# Recognition of the Piwi-like protein 2 PAZ domain by a nanobody

The surface in question lies on the PAZ domain of human Piwi-like protein 2, where a helix, several strands and their connecting loops present a mixture of aromatic, aliphatic and charged side chains. The binder is a 119-residue nanobody with three variable loops, CDR1 to CDR3.

Target sequence: CVLDVMHAIYQQNKEHFQDECTKLLVGNIVITRYNNRTYRIDDVDWNKTPKDSFTMSDGKEITFLEYYSKNYGITVKEEDQPLLIHRPSERQDNHGMLLKGEILLLPELSFMTG

Starting nanobody: EVQLVESGGGVVQPGRSLRLSCAASGFTVSDALISWVRQAPGKGLEWIGDIDHSGLIDYNPSLKSLVTISRDDSTNTLYLQMNSLRAEDTAIYYCAKEGGPGPQSIQLWGKGTLVTVSS

Predicted complex (target, then binder):
Amino acid sequence: CVLDVMHAIYQQNKEHFQDECTKLLVGNIVITRYNNRTYRIDDVDWNKTPKDSFTMSDGKEITFLEYYSKNYGITVKEEDQPLLIHRPSERQDNHGMLLKGEILLLPELSFMTG
Amino acid sequence: EVQLVESGGGVVQPGRSLRLSCAASGFTVSDALISWVRQAPGKGLEWIGDIDHSGLIDYNPSLKSLVTISRDDSTNTLYLQMNSLRAEDTAIYYCAKEGGPGPQSIQLWGKGTLVTVSS
């Protein structure tokens, strides 16, 4: 998984760890096997972890840990990992509303394609 | 094609009950986190509750005594039972499928069904 790749980078270059991760990951496609989707990685959020909360589109506050457990039955093991950012292109939902915002992914649950 | 269609709205008198339906097509409701949400005139979205892949239901605490969510897997349909309706329950009611974690992670909305509580 991407988390294993991050750990390997840390062991090789602790001083430039974040820069090296960004160089390797940004622009690449990952797959999330729990929903069989692909995402382009646009950035890494080094200041967020799965313990942080987000507001779901319906207004409910939930942590990333709770989201994966509730929606997919997955227990996240590494609660301190940073988050991957996907910024989708502007698009419309079935009401004609523009979809915007970020999708945040967990390196533990993301796999490099290719 | 992936689709959610709400129905069952209309004009009802205060104190009455109403059941809304959310029919899904193109995916299985038991594989997803599906929410009921409403929007009153001039207000933001208010979360009512949701049902997850395991069938666990979570409710907005302020509405818990007034609503019941259920799912019929054989018809791929969710229901929202509302009791003791009040004028402040007037809103467009939507069901929604979540698409991923993070801000604005909704994958799919229904068109909504209008509930008007009026004498």

All structures and binding effects described here are predicted by computation, and none is measured. Numbering runs sequentially along each chain, without an antibody scheme. Each mutant is made from, and compared with, the best design so far, called the parent.

## The binder's loops and the target helix

The first mutant combines S35N, D50A, G102M and I106Y, and is predicted to reduce affinity. Neither it nor the starting design can be placed reliably on the target, so contacts cannot explain the difference. The starting design remains the parent.

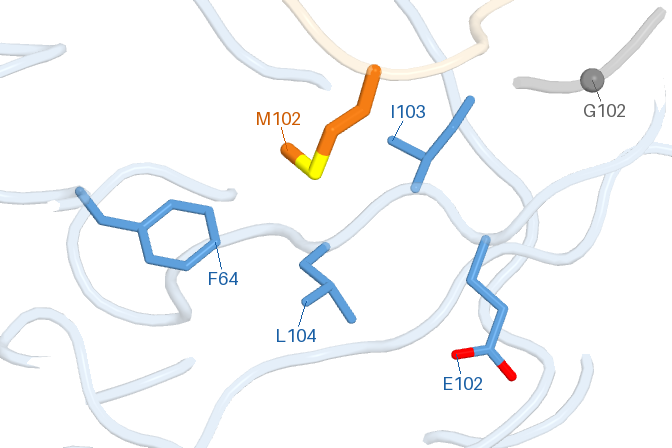
G102M near target Phe64, Glu102, Ile103 and Leu104, with the old binder overlaid on the new pose, the old side chain gray, the new one orange and target residues blue. The close-ups each come from a single predicted structure, whose polar contacts are dashed; the text goes by what most predictions agree on, which may be fewer bonds.

With H53V and E98S, the modelled interaction benefits greatly. A defined binding mode appears, in which Val53 of CDR2 rests against target Asn71 and forms a main-chain hydrogen bond with the backbone of target Lys70. Ser98 of CDR3 hydrogen-bonds to the same asparagine. Smaller side chains may let both loops approach the helix, although neither substitution is tested alone. Both are carried forward.

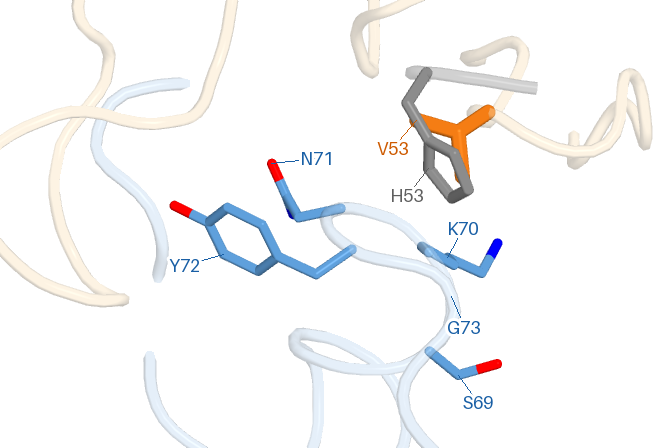
H53V beside target residues Ser69 to Gly73.

## CDR3 and the aromatic patch

Relative to the parent, P103L is expected to make a far poorer binder. The binder's Pro103 lies against target Phe54, Phe64 and Tyr67, whereas the leucine mutant has no dependable placement. Leucine is also hydrophobic, so the likely loss is proline's compact ring or its restraint on the backbone. Proline stays.

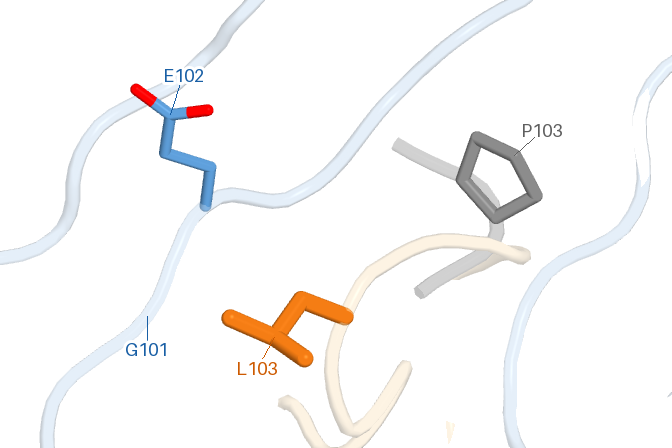
P103L near target Gly101 and Glu102, with the parent overlaid on the mutant's pose.

The combination V53N, S98E, Q104E and I106Y is computed to be strongly affinity-reducing. In the parent, Val53 and Ser98 hold the target helix, Gln104 meets target Phe54 and Ser57, and Ile106 leans on target Ser57 and Asp58. The mutant loses its defined orientation. Undoing the earlier changes at the helix is a plausible cause, but the other substitutions may contribute, and none is kept.

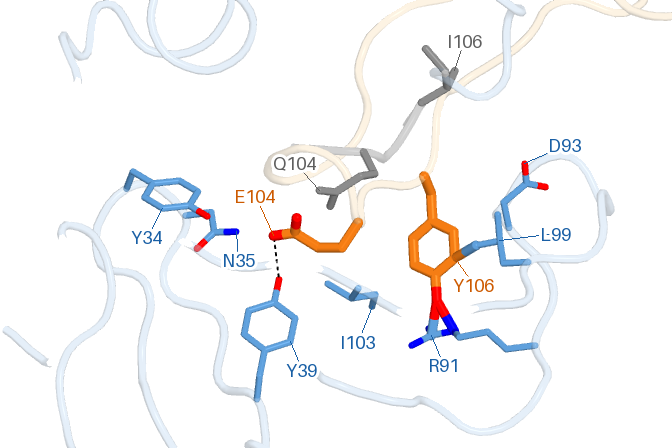
Q104E and I106Y near target Tyr34, Tyr39, Arg91 and Leu99, with the parent overlaid on the mutant's pose.

When V53S accompanies G102S, the predicted interaction suffers badly. The parent's Val53 contacts target Lys70 and Asn71, and its Gly102 makes a backbone hydrogen bond to target Tyr67. No convincing complex emerges for the mutant. Serine may offer too little nonpolar surface at one position or too little backbone freedom at the other. The parent stands.

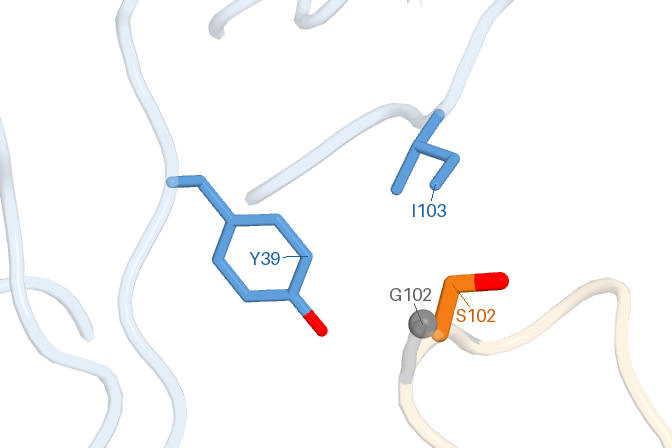
G102S with target Tyr39 and Ile103.

S35Y with P103L gives a much weaker predicted binder than the parent. It replaces the binder's Ser35, a hydrogen-bond partner of target Asp58, along with the proline on the aromatic patch, and the placement becomes uncertain. Since P103L is damaging by itself, this discarded mutant says little about the tyrosine.

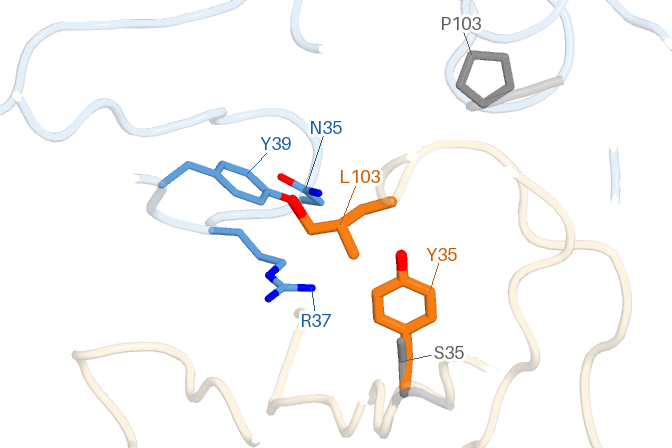
P103L and S35Y with target Asn35, Arg37 and Tyr39, the parent overlaid on the mutant's pose.

For P101W with I106Q, the prediction is a large fall in affinity. The parent's Pro101 makes a backbone hydrogen bond to target Tyr39, while its Ile106 sits on target Ser57 and Asp58. The mutant's contacts cannot be assigned with confidence, though exchanging proline for a bulky indole could reshape CDR3. Neither substitution is retained.

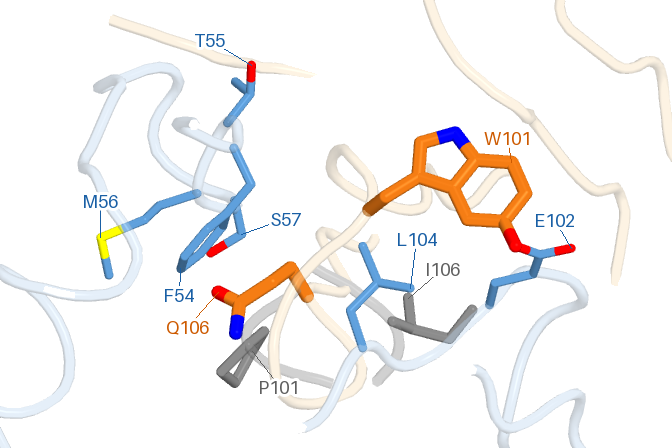
P101W and I106Q near target Phe54 to Ser57, Glu102 and Leu104, with the parent overlaid on the mutant's pose.

## CDR3 between target Arg37 and the long loop

The computed interaction benefits from G99E and G100D. The parent's glycines only graze the target, around Asn35 and the helix. Their replacements both form salt bridges with target Arg37, and Asp100 also hydrogen-bonds to target Tyr39 and packs against it and Ile103. Charge complementarity probably outweighs the hydrogen bonds lost from binder Ser35 and Pro101. Meanwhile, binder Ser98 switches its hydrogen bond from target Asn71 to Tyr67. This mutant becomes the parent.

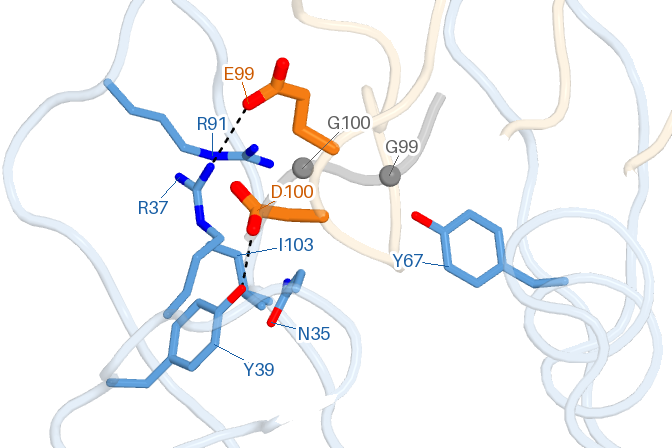
G99E and G100D near target Asn35, Arg37, Tyr39 and Ile103, with the parent overlaid on the mutant's pose.

Relative to that parent, I57T, Q104G, I106N and Q107M make a better predicted binder. Where Gln104 only brushes the surface, Gly104 hydrogen-bonds through its backbone to target Arg91 and the main chain of Glu102. Binder position 106 moves from target Met56 and Asp58 to Leu99 in the long loop, and Met107, replacing a loosely engaged glutamine, covers target Met56 to Asp58. Binder position 57 makes no lasting contact in either form. CDR3 appears to settle into a closer fit, for which no single substitution can be credited. All four are kept.

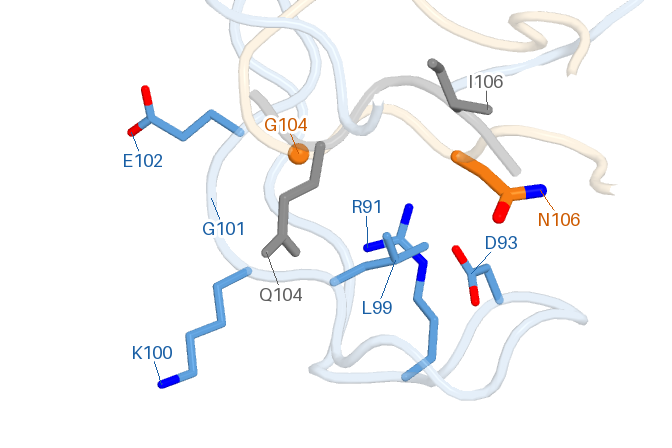
Q104G and I106N near target Arg91, Asp93 and Leu99 to Glu102, with the parent overlaid on the mutant's pose.

With L33Q, E99R, P103L and N106Y, the modelled interaction suffers severely. In the parent, Leu33 lies on target Lys70 and Asn71, Glu99 pairs with target Arg37, Pro103 meets target Leu104, and Asn106 meets target Leu99. The mutant finds no reliable binding mode. An arginine facing Arg37 would presumably be repelled, but P103L is also present and may suffice. The parent is unchanged.

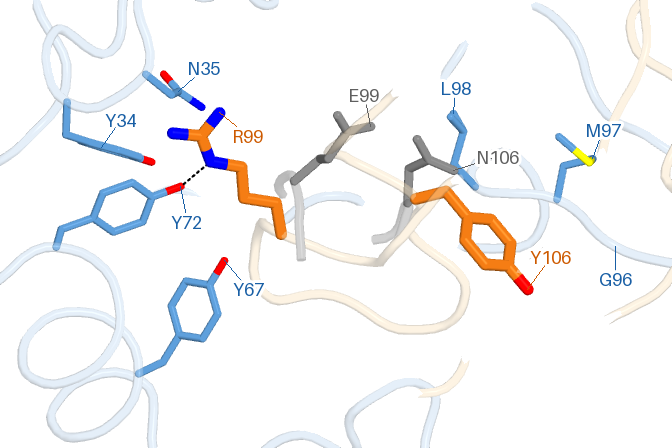
E99R and N106Y with target Tyr34, Asn35, Tyr67, Tyr72 and Met97.

S105G alone is expected to give a better binder than the parent. Ser105 makes a backbone hydrogen bond to target Ser57, whereas Gly105 has only glancing contacts, so the position itself does not explain the gain. Nearby, binder Pro101 gains packing on target Tyr68, and binder Pro103 on target Phe54. Glycine's flexibility may help the prolines seat against these rings. The substitution is carried forward.

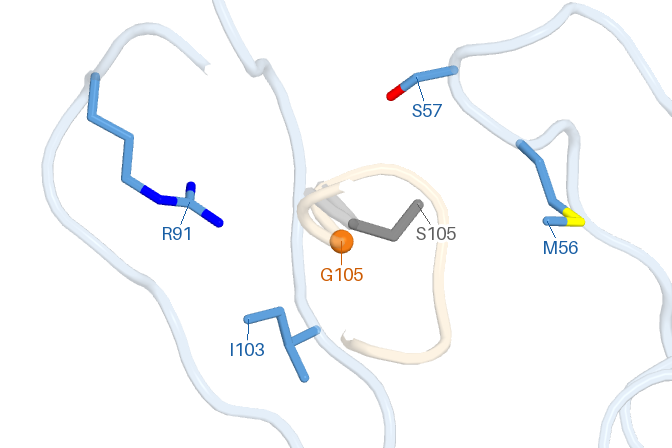
S105G among target Met56, Ser57, Arg91 and Ile103.

## CDR2, the target lysines and the tip of CDR3

D50Q with G104E is predicted to be strongly affinity-reducing. Binder Asp50 forms a salt bridge with target Lys60, which neutral Gln50 scarcely reaches. Binder Glu104 rests on target Lys100 and Gly101 but lacks glycine's backbone hydrogen bonds. Each substitution gives up specific polar pairing, so either could account for the loss, and neither is kept.

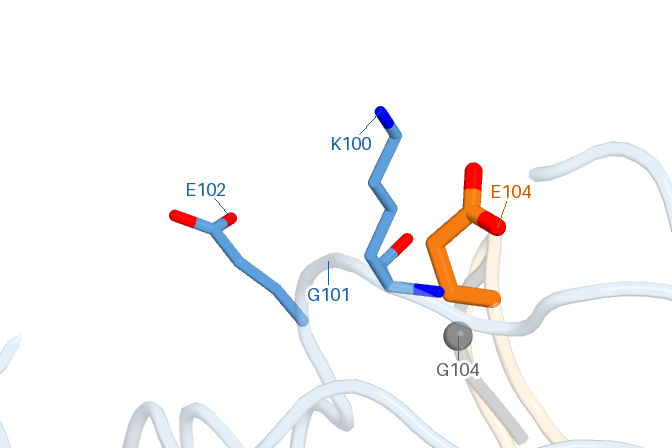
G104E beside target Lys100, Gly101 and Glu102.

In the mutant carrying D50E, D52Y, P101F and G102H, the computed interaction suffers greatly. Binder Glu50 keeps the bridge to target Lys60 but comes close to the like charge of target Asp58. Tyr52 makes new contacts yet forfeits Asp52's salt bridge to target Lys70. Phe101 loses proline's packing on target Tyr67, Tyr68 and Leu105, while His102, unlike the lightly touching glycine, hydrogen-bonds to target Tyr34 and Tyr68. The binder shifts, and its Val53 loses the backbone bond to the helix. The new contacts apparently fail to repay those displaced, and the parent stays.

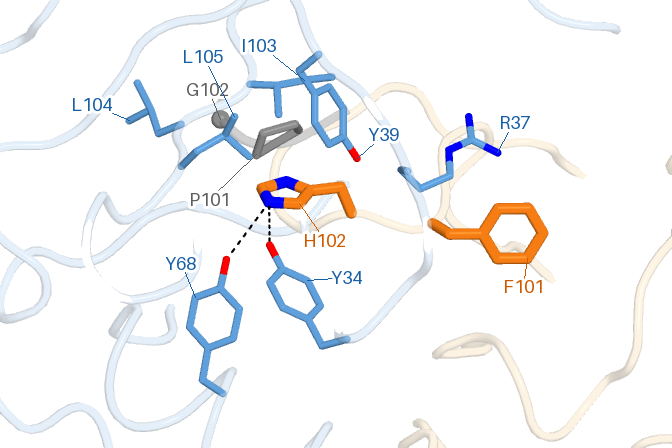
P101F and G102H near target Tyr34, Tyr39, Tyr68 and Ile103 to Leu105, with the parent overlaid on the mutant's pose.

Compared with the parent, D52E, S98F, G102R and L108Y make a far poorer predicted binder. Glu52 still touches target Lys70 but lacks aspartate's salt bridge. Phe98 trades serine's hydrogen bond to target Tyr67 for packing on target Met56 and Asp58. Arg102, in place of glycine, reaches target Ile103 but brings positive charge near target Arg91. Tyr108 replaces a barely engaged leucine and hydrogen-bonds to target Arg37, seemingly too little compensation. The parent is retained.

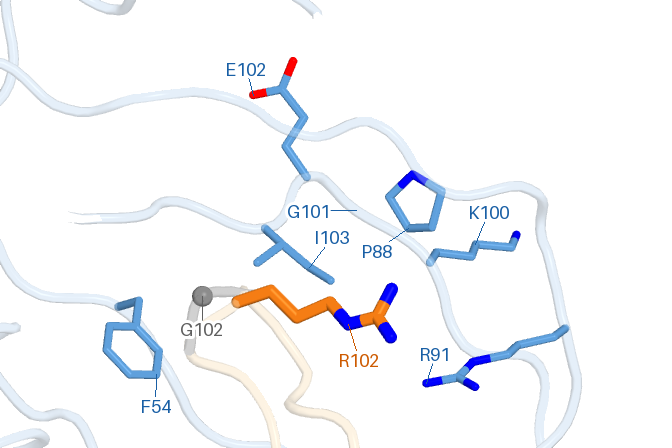
G102R among target Phe54, Pro88, Arg91 and Lys100 to Ile103.

## The interface as a whole

The best design is the one reached with S105G. It carries H53V, I57T, E98S, G99E, G100D, Q104G, S105G, I106N and Q107M, has a confidently modelled interface, and is predicted to bind far better than the starting nanobody.

Final sequence: EVQLVESGGGVVQPGRSLRLSCAASGFTVSDALISWVRQAPGKGLEWIGDIDVSGLTDYNPSLKSLVTISRDDSTNTLYLQMNSLRAEDTAIYYCAKSEDPGPGGNMLWGKGTLVTVSS

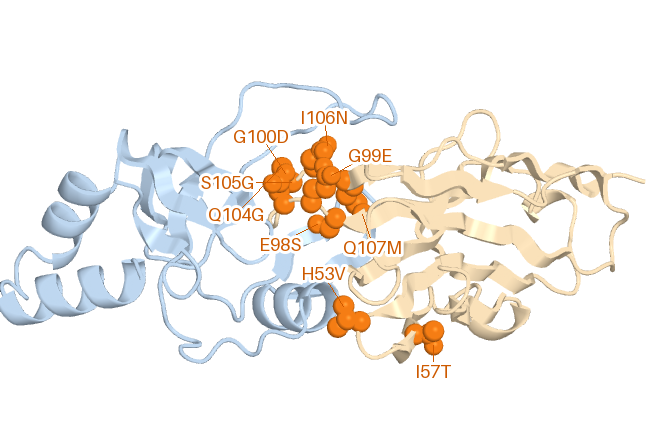
The final complex, with the target pale blue, the binder pale orange and side chains that differ from the start as orange spheres.

The predictions favor a binder that meets this target's basic residues with acids: Glu99 and Asp100 for target Arg37, Asp50 and Asp58 for target Lys60, and Asp52 for target Lys70. Along the helix they favor compact side chains, binder Val53 and Ser98, together with the nonpolar Leu33. The binder's framework extends the contact, with Trp47 on target Asp58 to Lys60 and Trp109 on target Asp58, Asp93 and His95, though neither tryptophan is tested by substitution.

In CDR3, the favored pattern mixes rigidity and freedom. Pro101 and Pro103 lie on the target's aromatic and aliphatic residues, glycines at 104 and 105 appear to let the loop fit closely, and Met107 covers target Met56 to Asp58. Leucine at binder position 103 is the clearest thing to avoid. On the weaker evidence of combined substitutions, the predictions also disfavor replacing the binder's Val53, Pro101 or Gly102, altering its aspartates at 50 and 52, or placing like charges beside target Asp58 and Arg91.